The nanobody covered a patch of strands and adjoining loops on its target, a single-stranded DNA-binding protein from the Terrabacteria group. This surface mixed hydrophobic side chains with positively charged ones.

Target sequence: MLNQFVIVGRLVRDPELHETDNGKKVTNITVAVPRSYKNANGEYETDFIRCTLWAGVAQNTTEYCKKGDLLGVKGRVQTRNVEKDDKPTSVIEMVAEKITFLSNKKAEAD

Starting nanobody: DVQLQESGGGLVQAGGSLRLSCAASGSIDDFAITGWWRQAPGKEREFVARIRFDDSIDLADSVKGRFTISIDSAENTLALQMNRLKPEDTAVYYCFAQSEERYWGQGTQVTVSS

A model of the two together, with the target as the first chain:
Amino acid sequence: MLNQFVIVGRLVRDPELHETDNGKKVTNITVAVPRSYKNANGEYETDFIRCTLWAGVAQNTTEYCKKGDLLGVKGRVQTRNVEKDDKPTSVIEMVAEKITFLSNKKAEAD
Amino acid sequence: DVQLQESGGGLVQAGGSLRLSCAASGSIDDFAITGWWRQAPGKEREFVARIRFDDSIDLADSVKGRFTISIDSAENTLALQMNRLKPEDTAVYYCFAQSEERYWGQGTQVTVSS
């Protein structure tokens, strides 16, 4: 029904394209998203948000995006069951559906 | 899993210098943050220095002008150059790396004698 996330941030590392056993293309990215408010110590914290990219989104992002690029990421939040120490664990997965390139790390010249 | 290993600690006279190194099992350039924390006996672990993936550097006020942090990408190491050491700098120094997960080294002892 209603399930969407939207974040803007900088790519922490170069993406690497992988294939699953079923031949599907996948990559994971980490997006650095600064908080707009200060913590108790007067400092702005940064969230490092992992997103999973599939198929054409994975391929295009890996081909055209590099560490430090400013990206807009739209996608869906979902759960996935994984095994951790012989126990099934439910984790939250951020699945990116659209990547918008906004600028590279050197676009802000003064 | 990422493993971090510090080296370069030891005993030094006040006013002396030491250089700490931290080797990473993965590429050190892949972390959002790399840095150094320290812990003196009976005290909580405290921030010393860090480098972010955008190359910005933070230093604790107590070490500004004396300590320099750097990454050697060719050697895949994080370094902390410590000059004009004081007895107050005596601590176990920990290498730190972070993206989604946080990783700590086992620590290296630095002892500054008066």

Nothing was measured in a laboratory: the structures were predictions, and each outcome came from a computed interface score. Each variant was built on the incumbent, the best design so far. Numbering runs sequentially along each chain, not by an antibody scheme, and all changes were in the binder.

## Variant 1

Changing aspartate 30 to glutamate, arginine 50 to tyrosine and glutamate 100 to leucine gave a design far inferior by the score. No reliable pose emerged. In CDR3, Glu100 had hydrogen-bonded to target Thr30, which leucine's side chain cannot do, although the other changes may also have mattered.

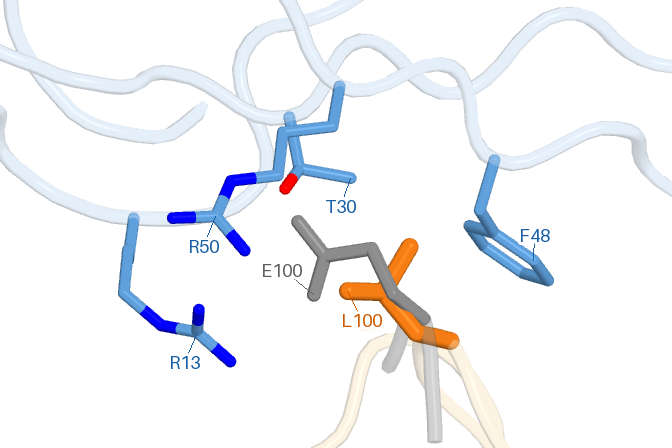
Glutamate 100 to leucine near target Arg13, Thr30, Phe48 and Arg50, with the old side chain gray, the new one orange and target residues blue. The close-ups each come from a single predicted structure, whose polar contacts are dashed; the discussion ignores those that don't recur across predictions.

## Variant 2

Phenylalanine 53 to isoleucine, with glutamate 100 to lysine, was far inferior and could not be placed confidently. In CDR2, Phe53 had rested against target Arg10, Leu11, Val12, Ala32 and Lys67. Isoleucine may have covered this patch poorly, while lysine brought positive charge near target arginines.

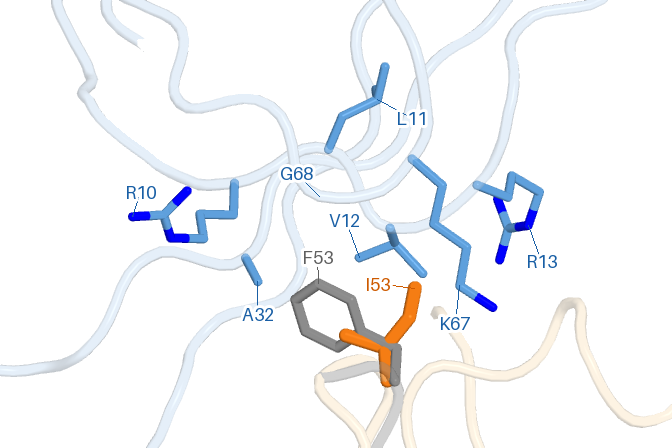
Phenylalanine 53 to isoleucine, overlaid on the earlier pose, near target Arg10, Val12 and Lys67.

## Variant 3

Aspartate 29 to glutamate, isoleucine 33 to valine and arginine 50 to glycine together proved far superior by the score and became the incumbent. The changed residues themselves touched little: position 29 lost its backbone hydrogen bond to target Lys67, Val33 left target Phe48 and only grazed Thr46, and Gly50 made no lasting contact.

The pose shifted, however. Binder Asp30 traded a backbone hydrogen bond with target Arg13 for a salt bridge with Lys67, and framework Trp37 settled against target Asn41 and Glu43. Removing the long Arg50 side chain, which had brushed target Glu43, may have made room for that loop.

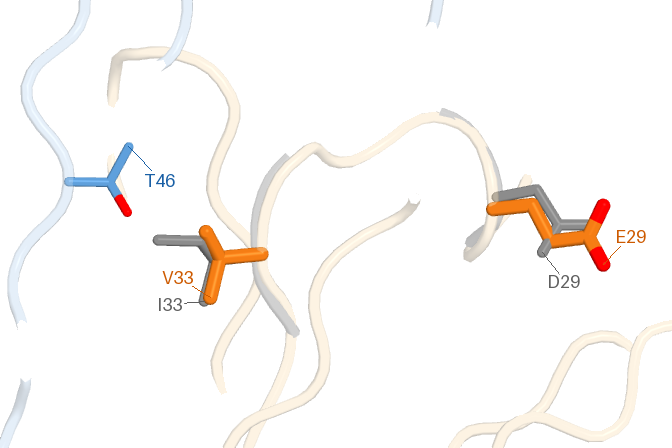
Isoleucine 33 to valine and aspartate 29 to glutamate, with the old binder overlaid on the new pose and target Thr46 drawn.

## Variant 4

The score judged phenylalanine 53 to tyrosine, aspartate 54 to glutamine and aspartate 58 to phenylalanine an inferior combination. Tyr53 lacked phenylalanine's contact with target Val12 and its backbone hydrogen bond to Lys105. Neutral Gln54 gave up a salt bridge to target Arg10, while Phe58 lay against target Tyr44 as aspartate had. Poorer seating of the ring at 53 was one plausible cost.

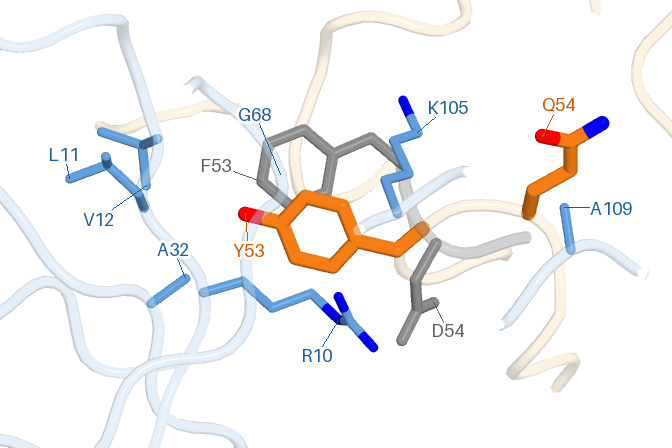
Phenylalanine 53 to tyrosine and aspartate 54 to glutamine near target Arg10, Val12, Gly68 and Lys105.

## Variant 5

With glycine 50 to arginine, serine 99 to aspartate and arginine 102 to serine, the design was far inferior. Binder Arg50 took over the salt bridge to target Glu43 from Arg102, and Asp99 paired with target Arg13. Yet the pose moved back toward the starting arrangement, undoing the Trp37 contacts and the Asp30 salt bridge. This fitted the idea that arginine at 50 obstructed the target loop, without isolating it.

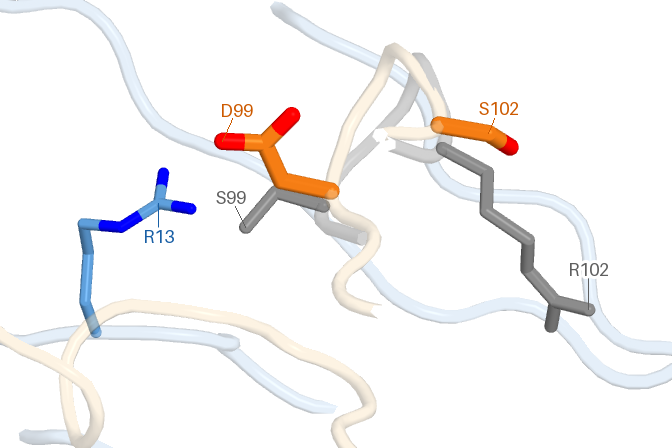
Serine 99 to aspartate and arginine 102 to serine, with the old binder overlaid on the new pose and target Arg13 drawn.

## Variant 6

Aspartate 58 to methionine plus arginine 102 to tyrosine was far inferior by the score, leaving the pose uncertain. Asp58 had touched target Tyr44, and Arg102 had paired with target Glu43. Uncharged tyrosine could not replace that salt bridge, a possible reason for the drop.

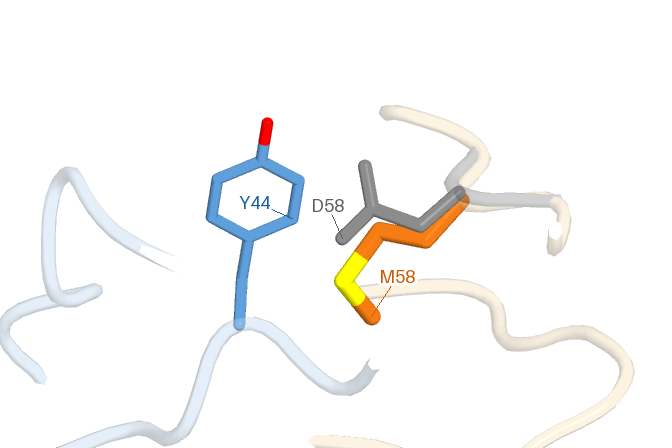
Aspartate 58 to methionine, overlaid on the earlier pose, beside target Tyr44.

## Variant 7

Next came valine 33 to asparagine and glutamine 98 to phenylalanine, a far inferior pair with no dependable pose. Val33 had grazed target Thr46, and Gln98 had leaned on target Phe48. An aromatic partner for Phe48 seems attractive, but the ring may not have fitted, or polar asparagine may have suited its surroundings poorly.

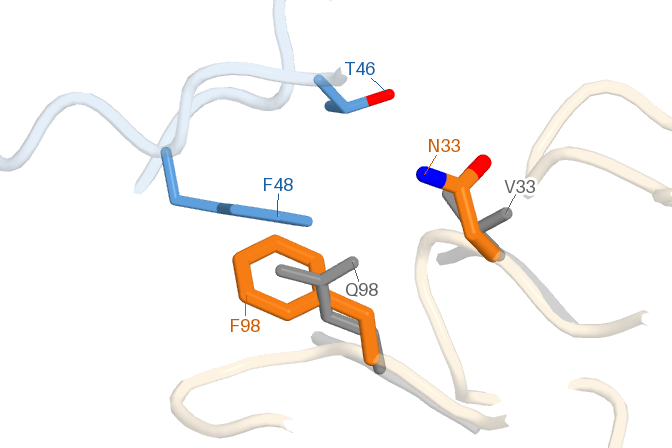
Glutamine 98 to phenylalanine and valine 33 to asparagine, overlaid on the earlier pose, near target Thr46 and Phe48.

## Variant 8

Aspartate 30 to tyrosine, aspartate 54 to threonine and glutamate 100 to alanine yielded a far inferior design that could not be positioned reliably. The original carboxylates had engaged target Lys67, Arg10 and Thr30, respectively. Removing so much negative charge opposite a basic surface may have been too costly.

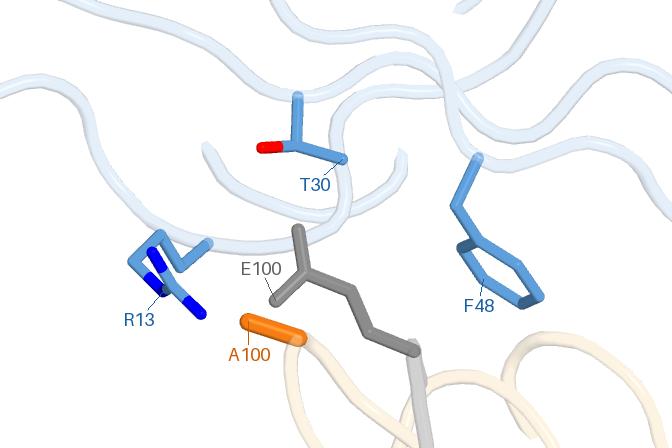
Glutamate 100 to alanine near target Arg13, Thr30 and Phe48.

## Variant 9

By the score, aspartate 30 to phenylalanine, phenylalanine 53 to glutamate and arginine 102 to histidine were together far inferior. The pose was unresolved. Salt bridges to target Lys67 and Glu43 were both at stake, and a charged side chain replaced the ring covering target Val12, so no single cause stood out.

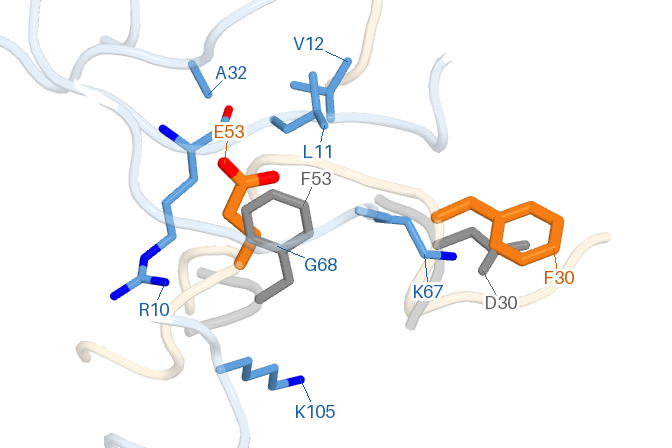
Phenylalanine 53 to glutamate and aspartate 30 to phenylalanine, overlaid on the earlier pose, near target Arg10, Val12 and Lys67.

## Variant 10

Alanine 32 to valine and valine 33 to isoleucine, both in CDR1, made a superior design, which became the incumbent. Alanine had reached only target Phe48, whereas Val32 also reached Val12, probably filling the hydrophobic space better. Ile33 still only skimmed target Thr46. Elsewhere, binder Arg52 gained a hydrogen bond to Thr46, Asp30 and Phe53 added contacts with target Lys67, and Glu100 lost its hydrogen bond to target Thr30.

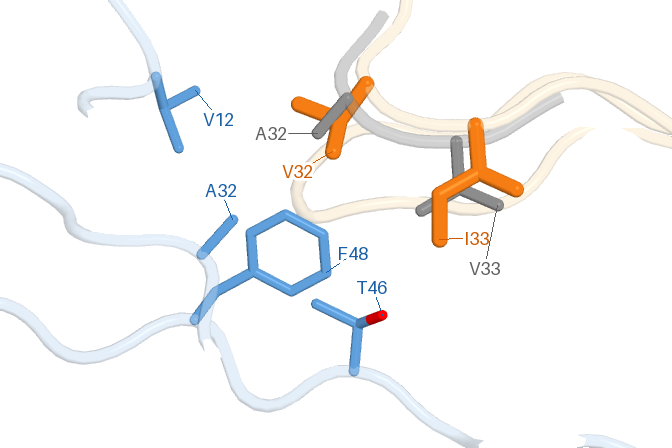
Alanine 32 to valine and valine 33 to isoleucine near target Val12, Thr46 and Phe48.

## Variant 11

Arginine 52 to aspartate, combined with phenylalanine 53 to tryptophan, was inferior by the score. Short Asp52 lost arginine's contacts with target Pro34 and Thr46. Trp53 covered much the same patch as phenylalanine but lacked the backbone hydrogen bond to target Lys105. Binder Val32 also parted from target Val12, perhaps displaced by the larger ring.

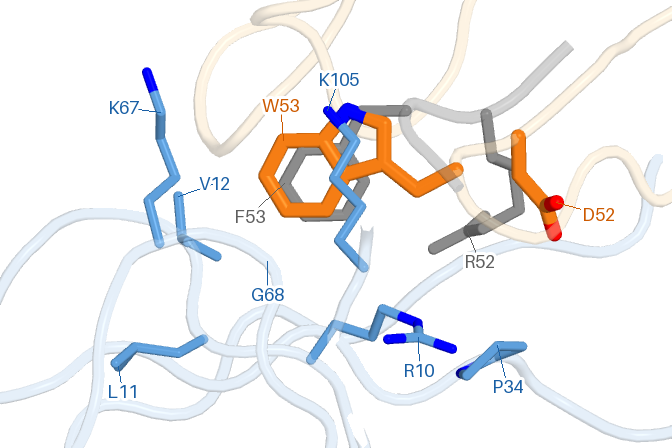
Phenylalanine 53 to tryptophan and arginine 52 to aspartate near target Arg10, Val12, Pro34 and Lys105.

## Variant 12

A far inferior result followed arginine 52 to alanine and aspartate 58 to glutamate, with no trustworthy pose. Alanine was probably too short to reach target Pro34 as arginine had, though lengthening the acid beside target Tyr44 could also have hurt.

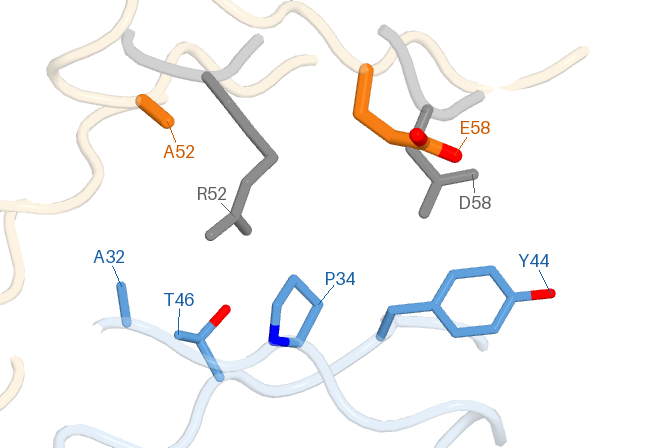
Arginine 52 to alanine and aspartate 58 to glutamate near target Pro34, Tyr44 and Thr46.

## Variant 13

Glutamate 29 to serine and threonine 34 to serine left the score essentially level, and the incumbent stayed. Neither CDR1 position held a steady target contact before or after, which probably explained the tolerance.

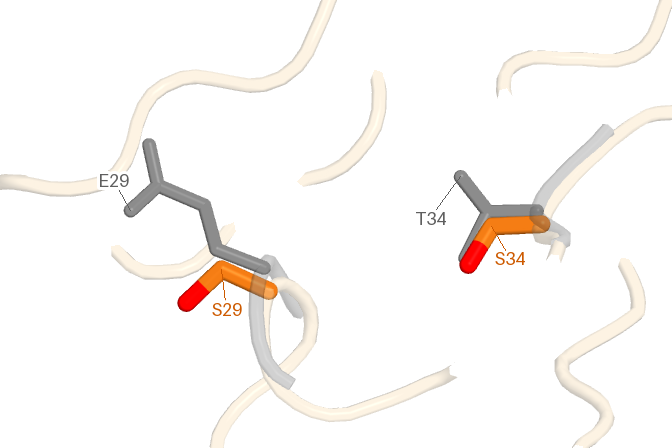
Glutamate 29 to serine and threonine 34 to serine, with no target residue close enough to draw.

## Variant 14

The variant carrying aspartate 54 to lysine and serine 99 to asparagine was superior by the score and took over as incumbent. Ser99 had only brushed target Phe48, whereas the larger Asn99 rested on Val12. Binder Ile33 now packed against target Thr46 and Phe48, and the Glu29 backbone replaced Asp30 as the partner of target Lys67.

Lys54 made no steady contact, forfeiting the salt bridge to target Arg10, and binder Arg52 lost its hydrogen bond to target Thr46. Better packing apparently outweighed these losses, though neither change was tested alone.

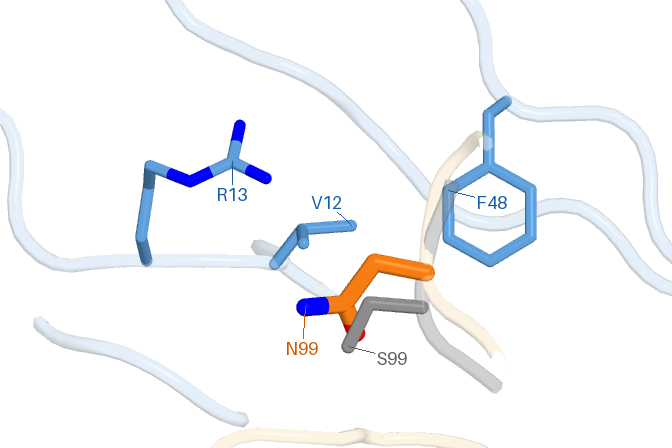
Serine 99 to asparagine near target Val12, Arg13 and Phe48.

## Variant 15

Arginine 52 to phenylalanine with isoleucine 57 to threonine scored about even with the incumbent and was not kept. Phe52 retained contact with target Pro34 and added Arg10 and Ala32, while position 57 stayed clear of the target. Binder Trp37 lost a hydrogen bond to target Glu43, possibly offsetting the extra packing.

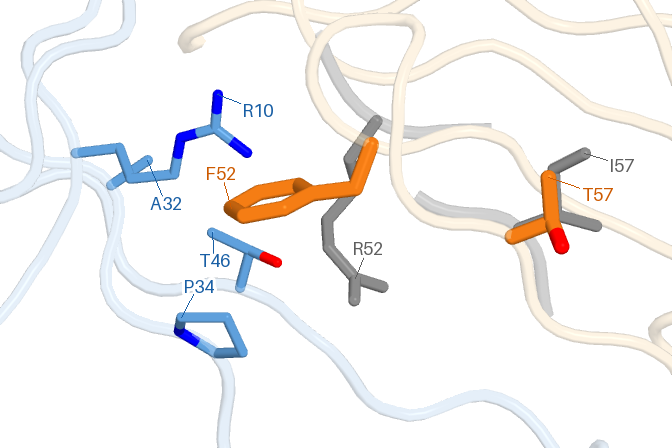
Arginine 52 to phenylalanine and isoleucine 57 to threonine, with target Arg10, Ala32, Pro34 and Thr46.

## Variant 16

Changing aspartate 55 to asparagine and glutamate 100 to tyrosine produced a far inferior design. The acids had formed salt bridges with target Arg10 and Arg13, respectively. Asn55 instead hydrogen-bonded to the backbone of target Glu108, and Tyr100 kept only the packing on target Phe48. Leaving both arginines without those partners was the likely cost.

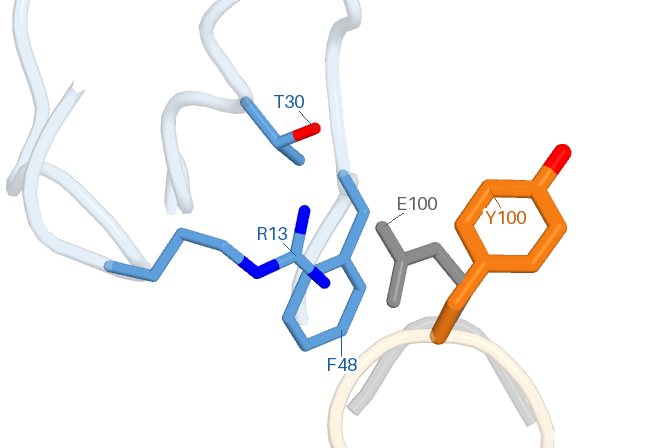
Glutamate 100 to tyrosine near target Arg13, Thr30 and Phe48.

## Variant 17

Isoleucine 33 to tryptophan and arginine 52 to leucine were roughly neutral by the score, so the incumbent remained. Trp33 kept target Thr46 and exchanged Phe48 for packing and a hydrogen bond with Glu43. Leu52 touched target Arg10, Pro34 and Thr46 only lightly. Gains and losses seemed to cancel.

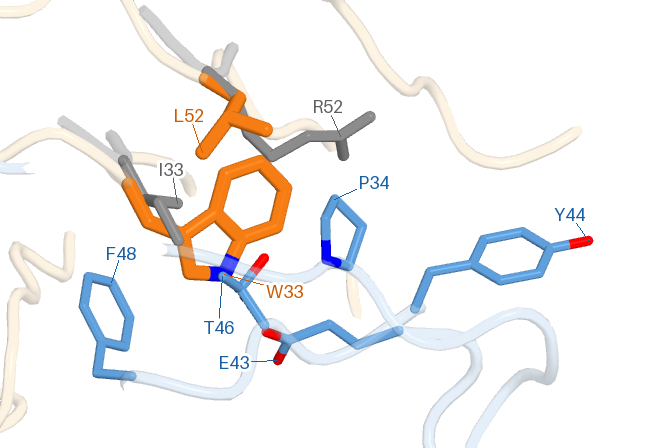
Isoleucine 33 to tryptophan and arginine 52 to leucine near target Pro34, Glu43, Thr46 and Phe48.

## What the target wants

Variant 14 was the best overall, far superior to the start by the score, with a confidently predicted interface. It carried Glu29, Val32, Gly50, Lys54 and Asn99, position 33 having returned to isoleucine.

Final nanobody: DVQLQESGGGLVQAGGSLRLSCAASGSIEDFVITGWWRQAPGKEREFVAGIRFKDSIDLADSVKGRFTISIDSAENTLALQMNRLKPEDTAVYYCFAQNEERYWGQGTQVTVSS

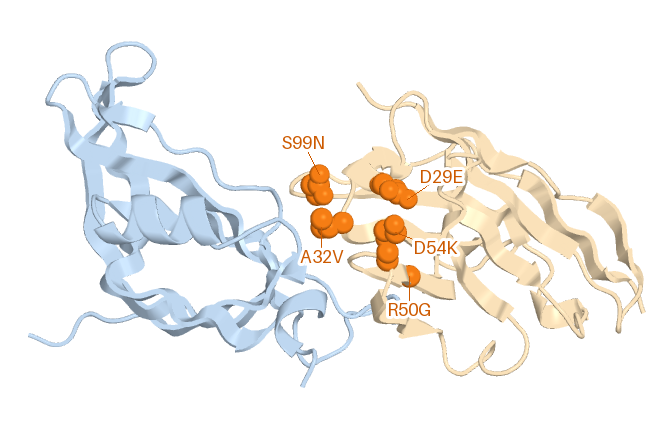
The final complex, with the target pale blue, the binder pale orange and side chains that differ from the start as orange spheres.

The predictions favored close packing over target Val12 and Phe48, supplied by binder Val32, Ile33, Gln98 and Asn99, with Phe53 covering the neighboring patch around target Arg10 and Gly68. Around this core they favored complementary charges: acids at binder 55 and 100 for target Arg10 and Arg13, and arginine at 102 for target Glu43. Glycine at binder 50 accompanied the preferred pose, in which framework Trp37, Arg45 and Phe47 held the target loop from Asn41 to Glu43.

Binder position 52 appeared to need bulk near target Pro34 more than charge, while 29, 34 and 57 seemed forgiving and the acid at 54 was dispensable. The predictions argued against replacing Phe53, Glu100 or Arg102, restoring arginine at 50, or putting a short side chain at 52. Because every variant combined changes, these preferences remain inferences about individual positions.